# Fitting a helical minibinder to two loops of an HD domain protein

The surface this binder covered, on an HD domain protein from Eubacterium, consists mainly of two loops and the helical turns beside them. One loop runs from charged residues into a hydrophobic pair, and the other carries a tyrosine and a tryptophan. The starting design, a 70-residue minibinder, lay across them with its first and third helices. All structures and outcomes here were predicted by a model, and none has been tested in the lab.

Target sequence: MTRYNRILKNSQYSKYMSDLAKKEEERIFCIHDIEHCLDVARISYILALENDIKIDKDIVYGAALLHDIGRAISVENHEIESVKTAREILKKCEYTENEINLICNAIESHREKSSELKDLSDILAVADKISRQCYSCKAVDQCYWSDSKKNMEIEY

Starting binder: QFTRVLTREEDKRLAMVAMRRAAQEPSLDAQLRFFREEMARIARELPPESLPLHARVSKSAAEEIREANQ

Folding the sequences together gives this model.
């Protein structure tokens, strides 16, 4: 079993994702769920491949699966809360300390406006932003996002 | 004037309209003030049974407004 599938089956991860789903029942736009995490994972790995960034798939998928779990605790500080929990889960899923540090640093990073794709944190930030499928959103006309933020074309 | 309990989806649609209108305000503080006033106005027209859901939708939507401005 791949290490990122161990995350998916980890009882602590399942609990946080269930708690997040309950918290998001009233959310109107851009729900944060497992489908979102998987979109981020796939887009992140495609970006790594397209840009010749050598990163293990287990690391990319681990970061993507865990990046939003802290929203179950705090929306404002979700990156920090995600890191606290992610470190414990990753240890149980056979990630090395170096891999854990790399993943946690990427989750904590705030590079959403960077145009460069140099490392995992850049990839994660870009993939998170472009994962939003505004071109198929039934509420797009009511959406609060500015037109420049909306993803109206398929990229990945 | 609402004569029955609103569904979650119906109340979200009301919040969506309020959020879109609030987005025309020039600052985050003005947007949140407008949004909260609109949702309070709606609350006065709701049956008591709808108020707990409406409060949760209103709080959640206000957080989304704040998040969108970061």
């Amino acid at each position: 079993m791949t290490r990122y599938n161990r995350i998916l089956k980890n009882s602590q991860y399942s609990k946080y994702m269930s708690d997040l789903a309950k918290k998001e029942e009233e959310r109107i736009f851009c729900i944060h769920d497992i489908e979102h995490c998987l979109d981020v994972a796939r887009i992140s790995y495609i970006l790594a491949l397209e840009n010749d960034i050598k990163i293990d798939k287990d690391i990319v998928y681990g970061a993507a699966l865990l990046h939003d779990i802290g929203r179950a605790i705090s929306v404002e500080n979700h990156e920090i809360e995600s890191v606290k929990t992610a470190r414990e889960i990753l240890k149980k899923c056979e990630y090395t300390e170096n891999e854990i540090n790399l993943i946690c640093n990427a989750i904590e990073s705030h590079r959403e406006k960077s145009s460069e794709l140099k490392d995992l944190s850049d990839i994660l930030a870009v993939a998170d932003k472009i994962s939003r499928q505004c071109y198929s959103c039934k509420a797009v006309d009511q959406c609060y996002w500015s037109d420049s933020k909306k993803n109206m074309e398929i990229e990945y | 004037q609402f004569t029955r309990v609103l569904t979650r989806e119906e109340d979200k649609r009301l919040a969506m309209v309020a959020m879109r209108r609030a987005a025309q305000e020039p600052s985050l503080d003005a947007q949140l003030r407008f949004f909260r006033e609109e949702m309070a106005r709606i609350a006065r027209e709701l049956p008591p049974e709808s108020l707990p859901l409406h409060a949760r939708v209103s709080k959640s939507a206000a957080e989304e407004i704040r998040e969108a401005n970061q």

Each mutant was built on the best design so far and compared with it. Changes always refer to the binder.

## The Ile28–Phe29 patch and Tyr144

The first mutant was M16F. The binder's Met16, on helix 1, reached between the loops to touch the target's Ile28, Phe29, Ala139 and Gln142. The change was predicted to be very harmful, and the model could no longer place the binder reliably. A rigid ring may fit poorly where a flexible methionine could bend around its neighbours.

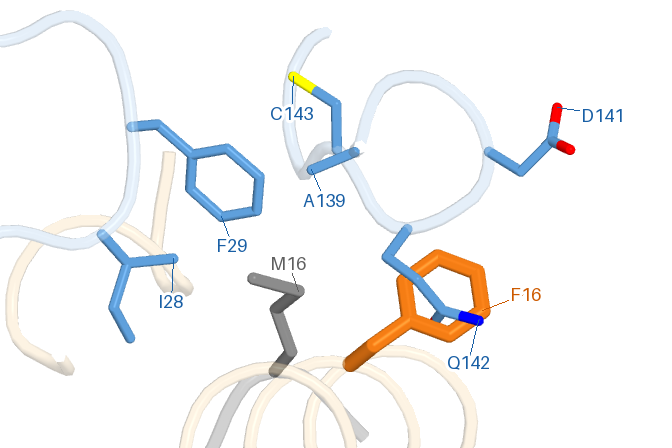
M16F overlaid on the earlier pose near target Ile28, Phe29, Ala139 and Gln142, with the old side chain gray, the new one orange and target residues blue. Throughout, dashed lines are the polar contacts of just the one model drawn; the text follows the consensus of the predictions, so the two can differ.

E64Q altered helix 3, where Glu64 rested against the target's Arg27 and Ile28 and hydrogen bonded to the backbone of Ile28 and Phe29. Predicted affinity was much lower, with no dependable binding position. Glutamine is about the same size but neutral, so this design may have relied on a carboxylate accepting hydrogen bonds from the loop.

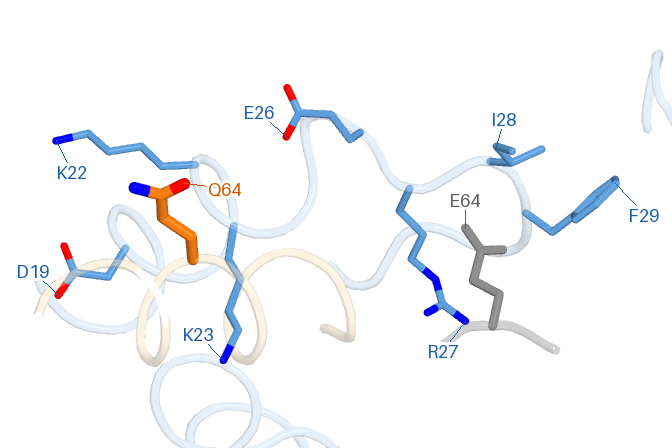
E64Q overlaid on the earlier pose beside target Glu26, Arg27, Ile28 and Phe29.

Next came R4H+A23K. The binder's Arg4 sat in a loop with no lasting target contact, while Ala23, on helix 1, touched the target's Tyr144. The pair was predicted to be helpful and became the best design so far. Lys23 kept the tyrosine contact and hydrogen bonded to the backbone of target Cys143, taking over from the binder's Arg20. The backbones of Lys23 and Met19 also bonded to Tyr144, while Met16 lost touch with Phe29. Since His4 stayed off the target, the lysine is the likelier cause, despite lying near the target's positive Lys150, but neither change was tested alone.

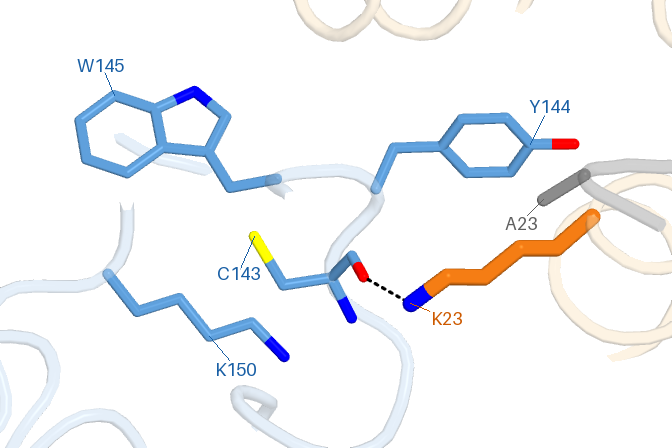
A23K beside target Cys143, Tyr144, Trp145 and Lys150.

E64L put leucine in place of the glutamate that lay along the target's Arg27 and Ile28 and bonded to the loop backbone. This was predicted to destabilize the complex severely, and no convincing arrangement emerged. A leucine side chain cannot form those hydrogen bonds, and in this background nothing appeared to make up for them.

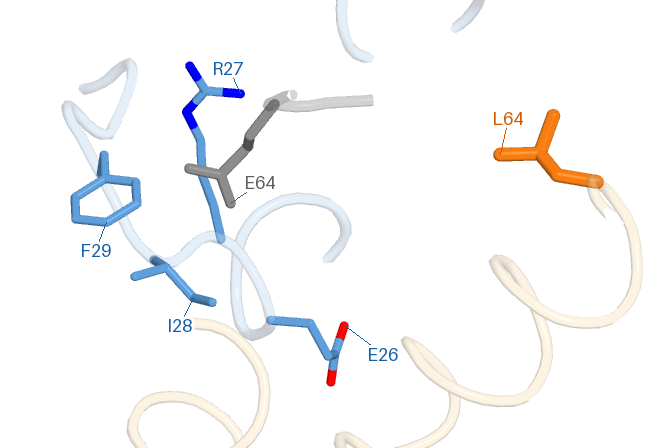
E64L overlaid on the earlier pose next to target Arg27, Ile28 and Phe29.

## The charged edge around Glu26 and Arg27

R8F+E67K changed two charged residues. Arg8, on helix 1, formed salt bridges with the target's Glu25 and Glu26, and Glu67, on helix 3, did so with its Arg27 and Arg71. The mutant was expected to hurt badly, and the binder's placement became uncertain. Phenylalanine cannot pair with the glutamates, and lysine would bring a positive charge toward the arginines. Either could account for the loss.

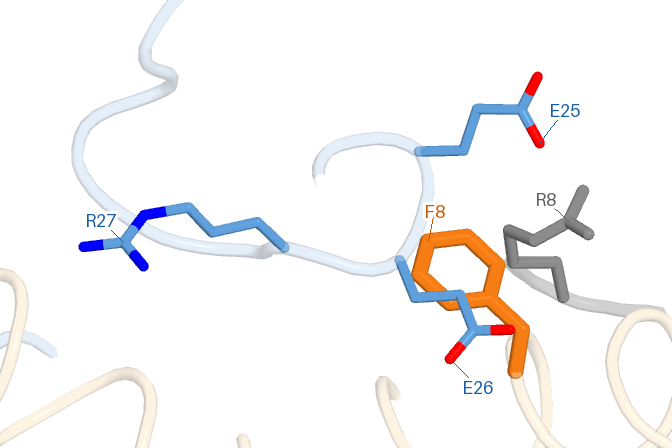
R8F near target Glu25, Glu26 and Arg27.

R8E+K12M+R20E+E67S involved the same salt bridges and two more helix 1 residues. Lys12 had bonded to the backbone of target Glu25 and Arg27 while leaning on Glu26 and Ile28, and Arg20 had touched target Gln142. Predicted affinity fell steeply, leaving no trustworthy model of the complex. Charge is a plausible explanation, since helix 1 lost positive groups and now offered a glutamate to an acidic patch, though the blame cannot be divided.

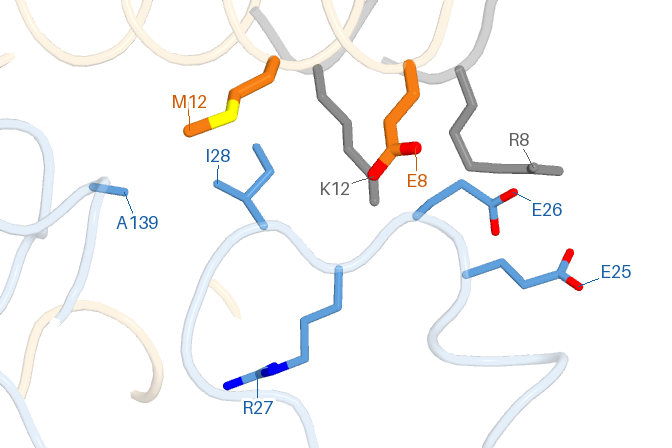
K12M and R8E overlaid on the earlier pose near target Glu25, Glu26, Arg27 and Ile28.

## Across the three helices

In R36E+I42V+P52E+E64L, only Glu64 had steady target contacts, again with the Arg27–Phe29 stretch. Arg36 and Ile42 were on helix 2, and Pro52 was on helix 3. The combination was predicted to stabilize the complex greatly, and all four changes were carried forward.

Leu64 now nestled against the target's Arg27 and Phe29. The binder's Met19 gained contact with Gln142, Lys23 bonded to the backbone of Asp141, and Ala68 reached Trp145, although Lys12 lost its bond to Arg27. E64L alone had fared very poorly on the same parent, so one or more of its companions made the difference. They stayed off the target and may have steadied or adjusted the helices, allowing a hydrophobic contact to replace the polar ones. Whether leucine itself added anything was not isolated.

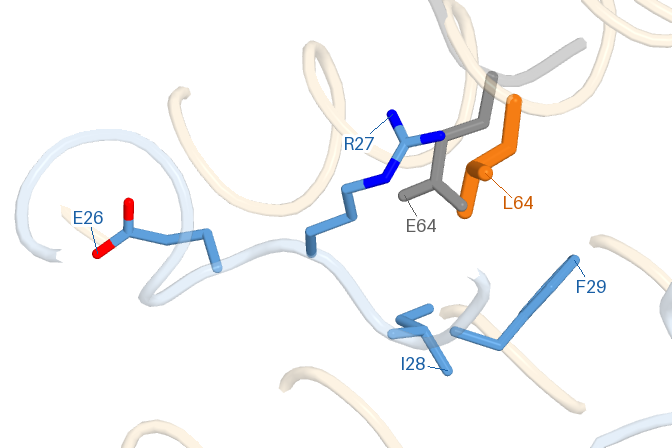
E64L beside target Arg27, Ile28 and Phe29.

M19Y+K23V changed adjacent turns of helix 1. Met19 had touched the target's Phe29, Gln142 and Tyr144, and Lys23 had bonded to the backbone of Asp141 and Cys143 while lying against Tyr144. These changes were predicted to be very harmful, and the model found no clear way to dock the binder. Valine lacks lysine's reach and amino group, and tyrosine may have crowded the space between the loops.

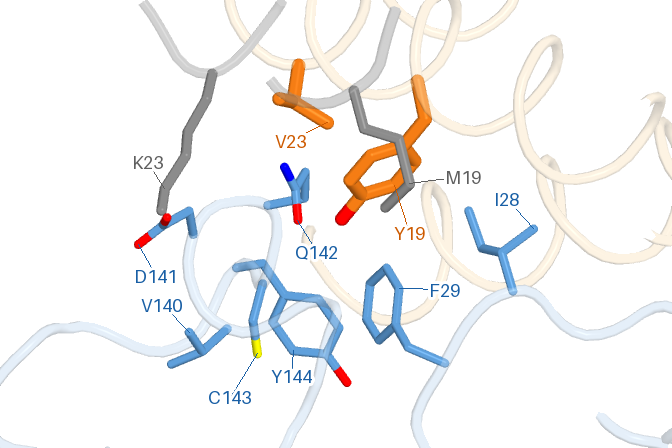
M19Y and K23V near target Phe29, Asp141, Gln142, Cys143 and Tyr144.

M16N+R56I+A61F+E63L spanned both contact helices. Met16 had met the target's Ile28, Ala139 and Gln142, and Arg56 had a salt bridge to Glu26. Ala61 only grazed target Ile28, and Glu63 had no regular partner. The set was expected to hurt a great deal, and it yielded no reliable complex. Lost hydrophobic contact, a missing salt bridge and a bulky ring close to the target could each have contributed.

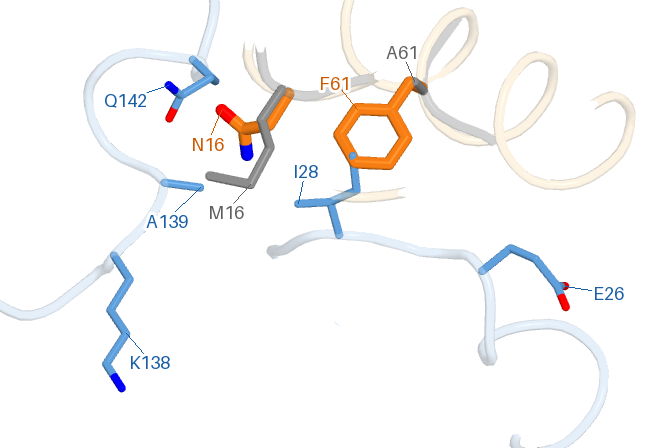
M16N and A61F overlaid on the earlier pose near target Glu26, Ile28, Ala139 and Gln142.

## Helix 1 and the surroundings of Tyr144

R13Q replaced a helix 1 arginine that had no consistent contact with the target. Predicted affinity was higher, making this the best design so far. Gln13 did not engage the target either, so the contacts leave the gain unexplained. Removing a positive charge next to the binder's Lys12 might have eased repulsion within the helix.

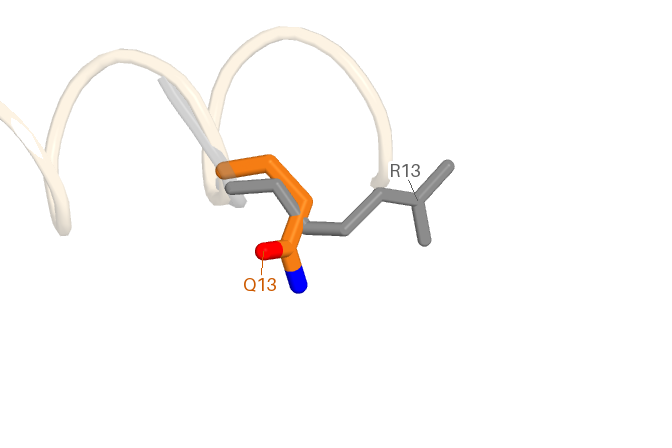
R13Q, with no target residue close enough to be drawn.

A22S added a hydroxyl to helix 1, where Ala22 just brushed the target's Tyr144. It was expected to hurt, though less drastically than the earlier losses. Ser22 hydrogen bonded to Tyr144 and the binder's Leu28 came into contact with it, but the bond from the Lys23 backbone disappeared. The new hydrogen bond seems to have displaced an existing one, and serine also favors helices less than alanine does.

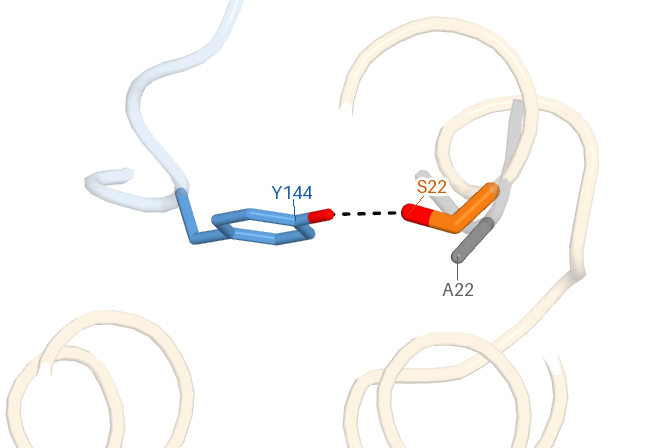
A22S beside target Tyr144.

With R20Y, an aromatic ring replaced a helix 1 arginine that lightly touched the target's Asp141 and Gln142. The change was predicted to destabilize the complex strongly, even though Tyr20 settled against Asp141. Losing a positive charge near that aspartate may have mattered, but such slight original contacts do not readily explain so large a drop.

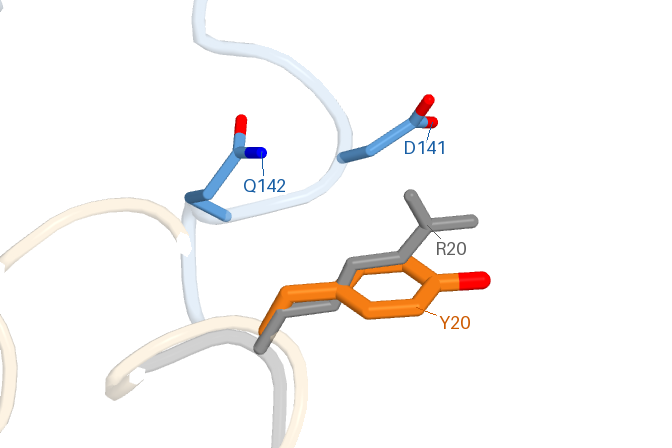
R20Y near target Asp141 and Gln142.

A68Q lengthened a small helix 3 residue that sat against the target's Tyr144 and Trp145. Predicted affinity was far lower. Gln68 kept those contacts, reached Phe29 and Cys143, and bonded to the backbone of Tyr144. More contact did not mean a better design, perhaps because a polar amide was being squeezed into an aromatic corner that suited a methyl group.

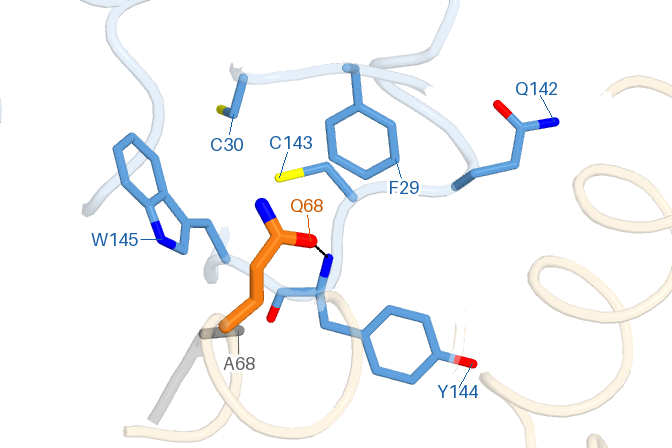
A68Q among target Phe29, Cys143, Tyr144 and Trp145.

L53I+I65V made two conservative swaps on helix 3. Leu53 skimmed the target's Glu26, and Ile65 pressed against Tyr144. Together they were predicted to be highly harmful, with the binder no longer convincingly positioned. Valine may have been too short to support the tyrosine, while the branching of isoleucine near the backbone may have disturbed the helix at position 53.

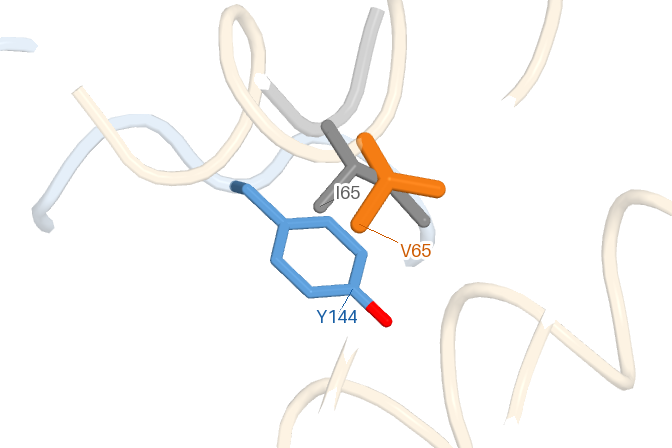
I65V overlaid on the earlier pose beside target Tyr144.

## Anchors on both loops

K23H+L64M changed a contact on each loop. Lys23 had held the backbone of the target's Asp141 and Cys143 and touched Tyr144, while Leu64 lay on Arg27 and Phe29. The pair was expected to hurt severely, and the binding mode became unclear. Histidine is shorter than lysine and usually neutral, so it may have missed the backbone carbonyls. Methionine's part cannot be separated out.

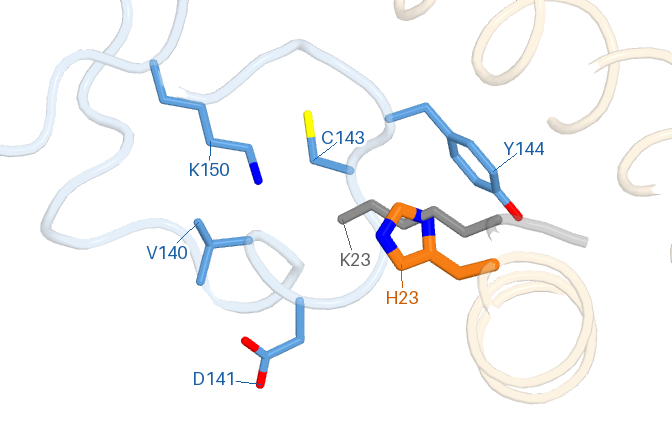
K23H near target Asp141, Cys143, Tyr144 and Lys150.

In R20K+E67A, the outgoing residues were Arg20, at the fringe of the target's Asp141 and Gln142, and Glu67, paired with its Arg27 and Arg71. Predicted affinity dropped sharply. Lys20 made the same faint contacts as arginine, whereas Ala67 lost the salt bridges and only grazed target Lys149. That points toward Glu67, but position 20 had already proved sensitive and may share the responsibility.

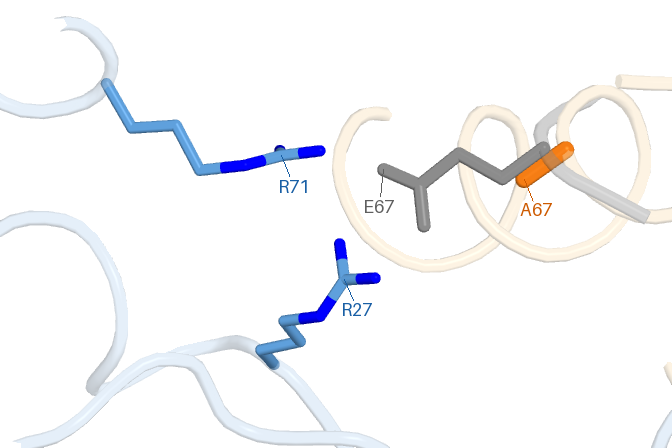
E67A near target Arg27 and Arg71.

S60P placed proline in helix 3, where Ser60 touched the target's Glu26 and hydrogen bonded to the backbone of Glu26 and Arg27. It was predicted to destabilize the complex markedly, and no credible bound structure remained. Proline has no hydroxyl to offer and tends to kink helices, so it probably disrupted both the bonds and the helix presenting them.

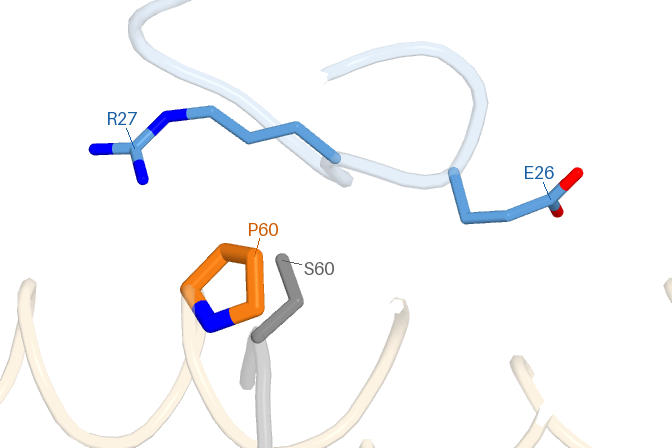
S60P beside target Glu26 and Arg27.

## What this target wants

The best design overall carried R4H+R13Q+A23K+R36E+I42V+P52E+E64L. Its interface was modelled with confidence, and its predicted affinity was much higher than that of the starting design.

Final binder: QFTHVLTREEDKQLAMVAMRRAKQEPSLDAQLRFFEEEMARVARELPPESLELHARVSKSAAELIREANQ

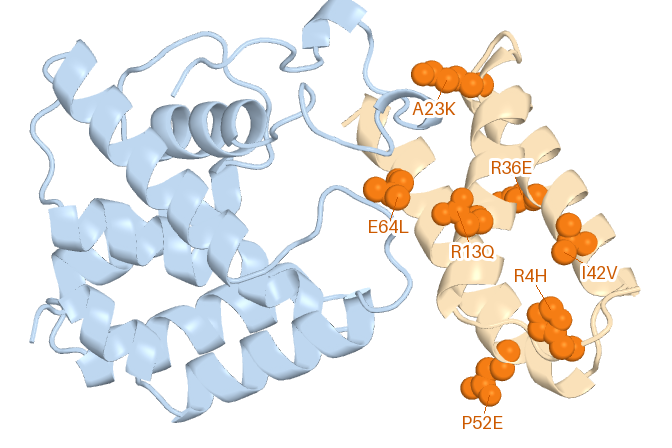
The final complex, with the target pale blue, the binder pale orange and side chains that differ from the start as orange spheres.

At the charged edge, the predictions favor complementary side chains: the binder's Arg8, Lys12 and Arg56 toward the target's Glu25 and Glu26, and Glu67 toward its Arg27 and Arg71. These were only changed in combinations, so their individual worth is uncertain. Ser60 supplies a small hydrogen bond donor for the same loop's backbone.

Between the loops, they favor flexible, hydrophobic methionines at binder positions 16 and 19. Position 64 depends on context, with glutamate preferred in the early designs and leucine succeeding only alongside changes away from the interface.

Around the target's Tyr144, they favor a long, positive Lys23 to reach the loop backbone, a hydrophobic Ile65, and small alanines at 22 and 68, with the binder's Gln31 also touching the ring. Arginine remains the best-supported choice at binder position 20.

The predictions argue against aromatic rings at 16 or 20, proline at 60, reversed charges at the edge, and polar replacements for the alanines beside Tyr144, even when those replacements add a hydrogen bond.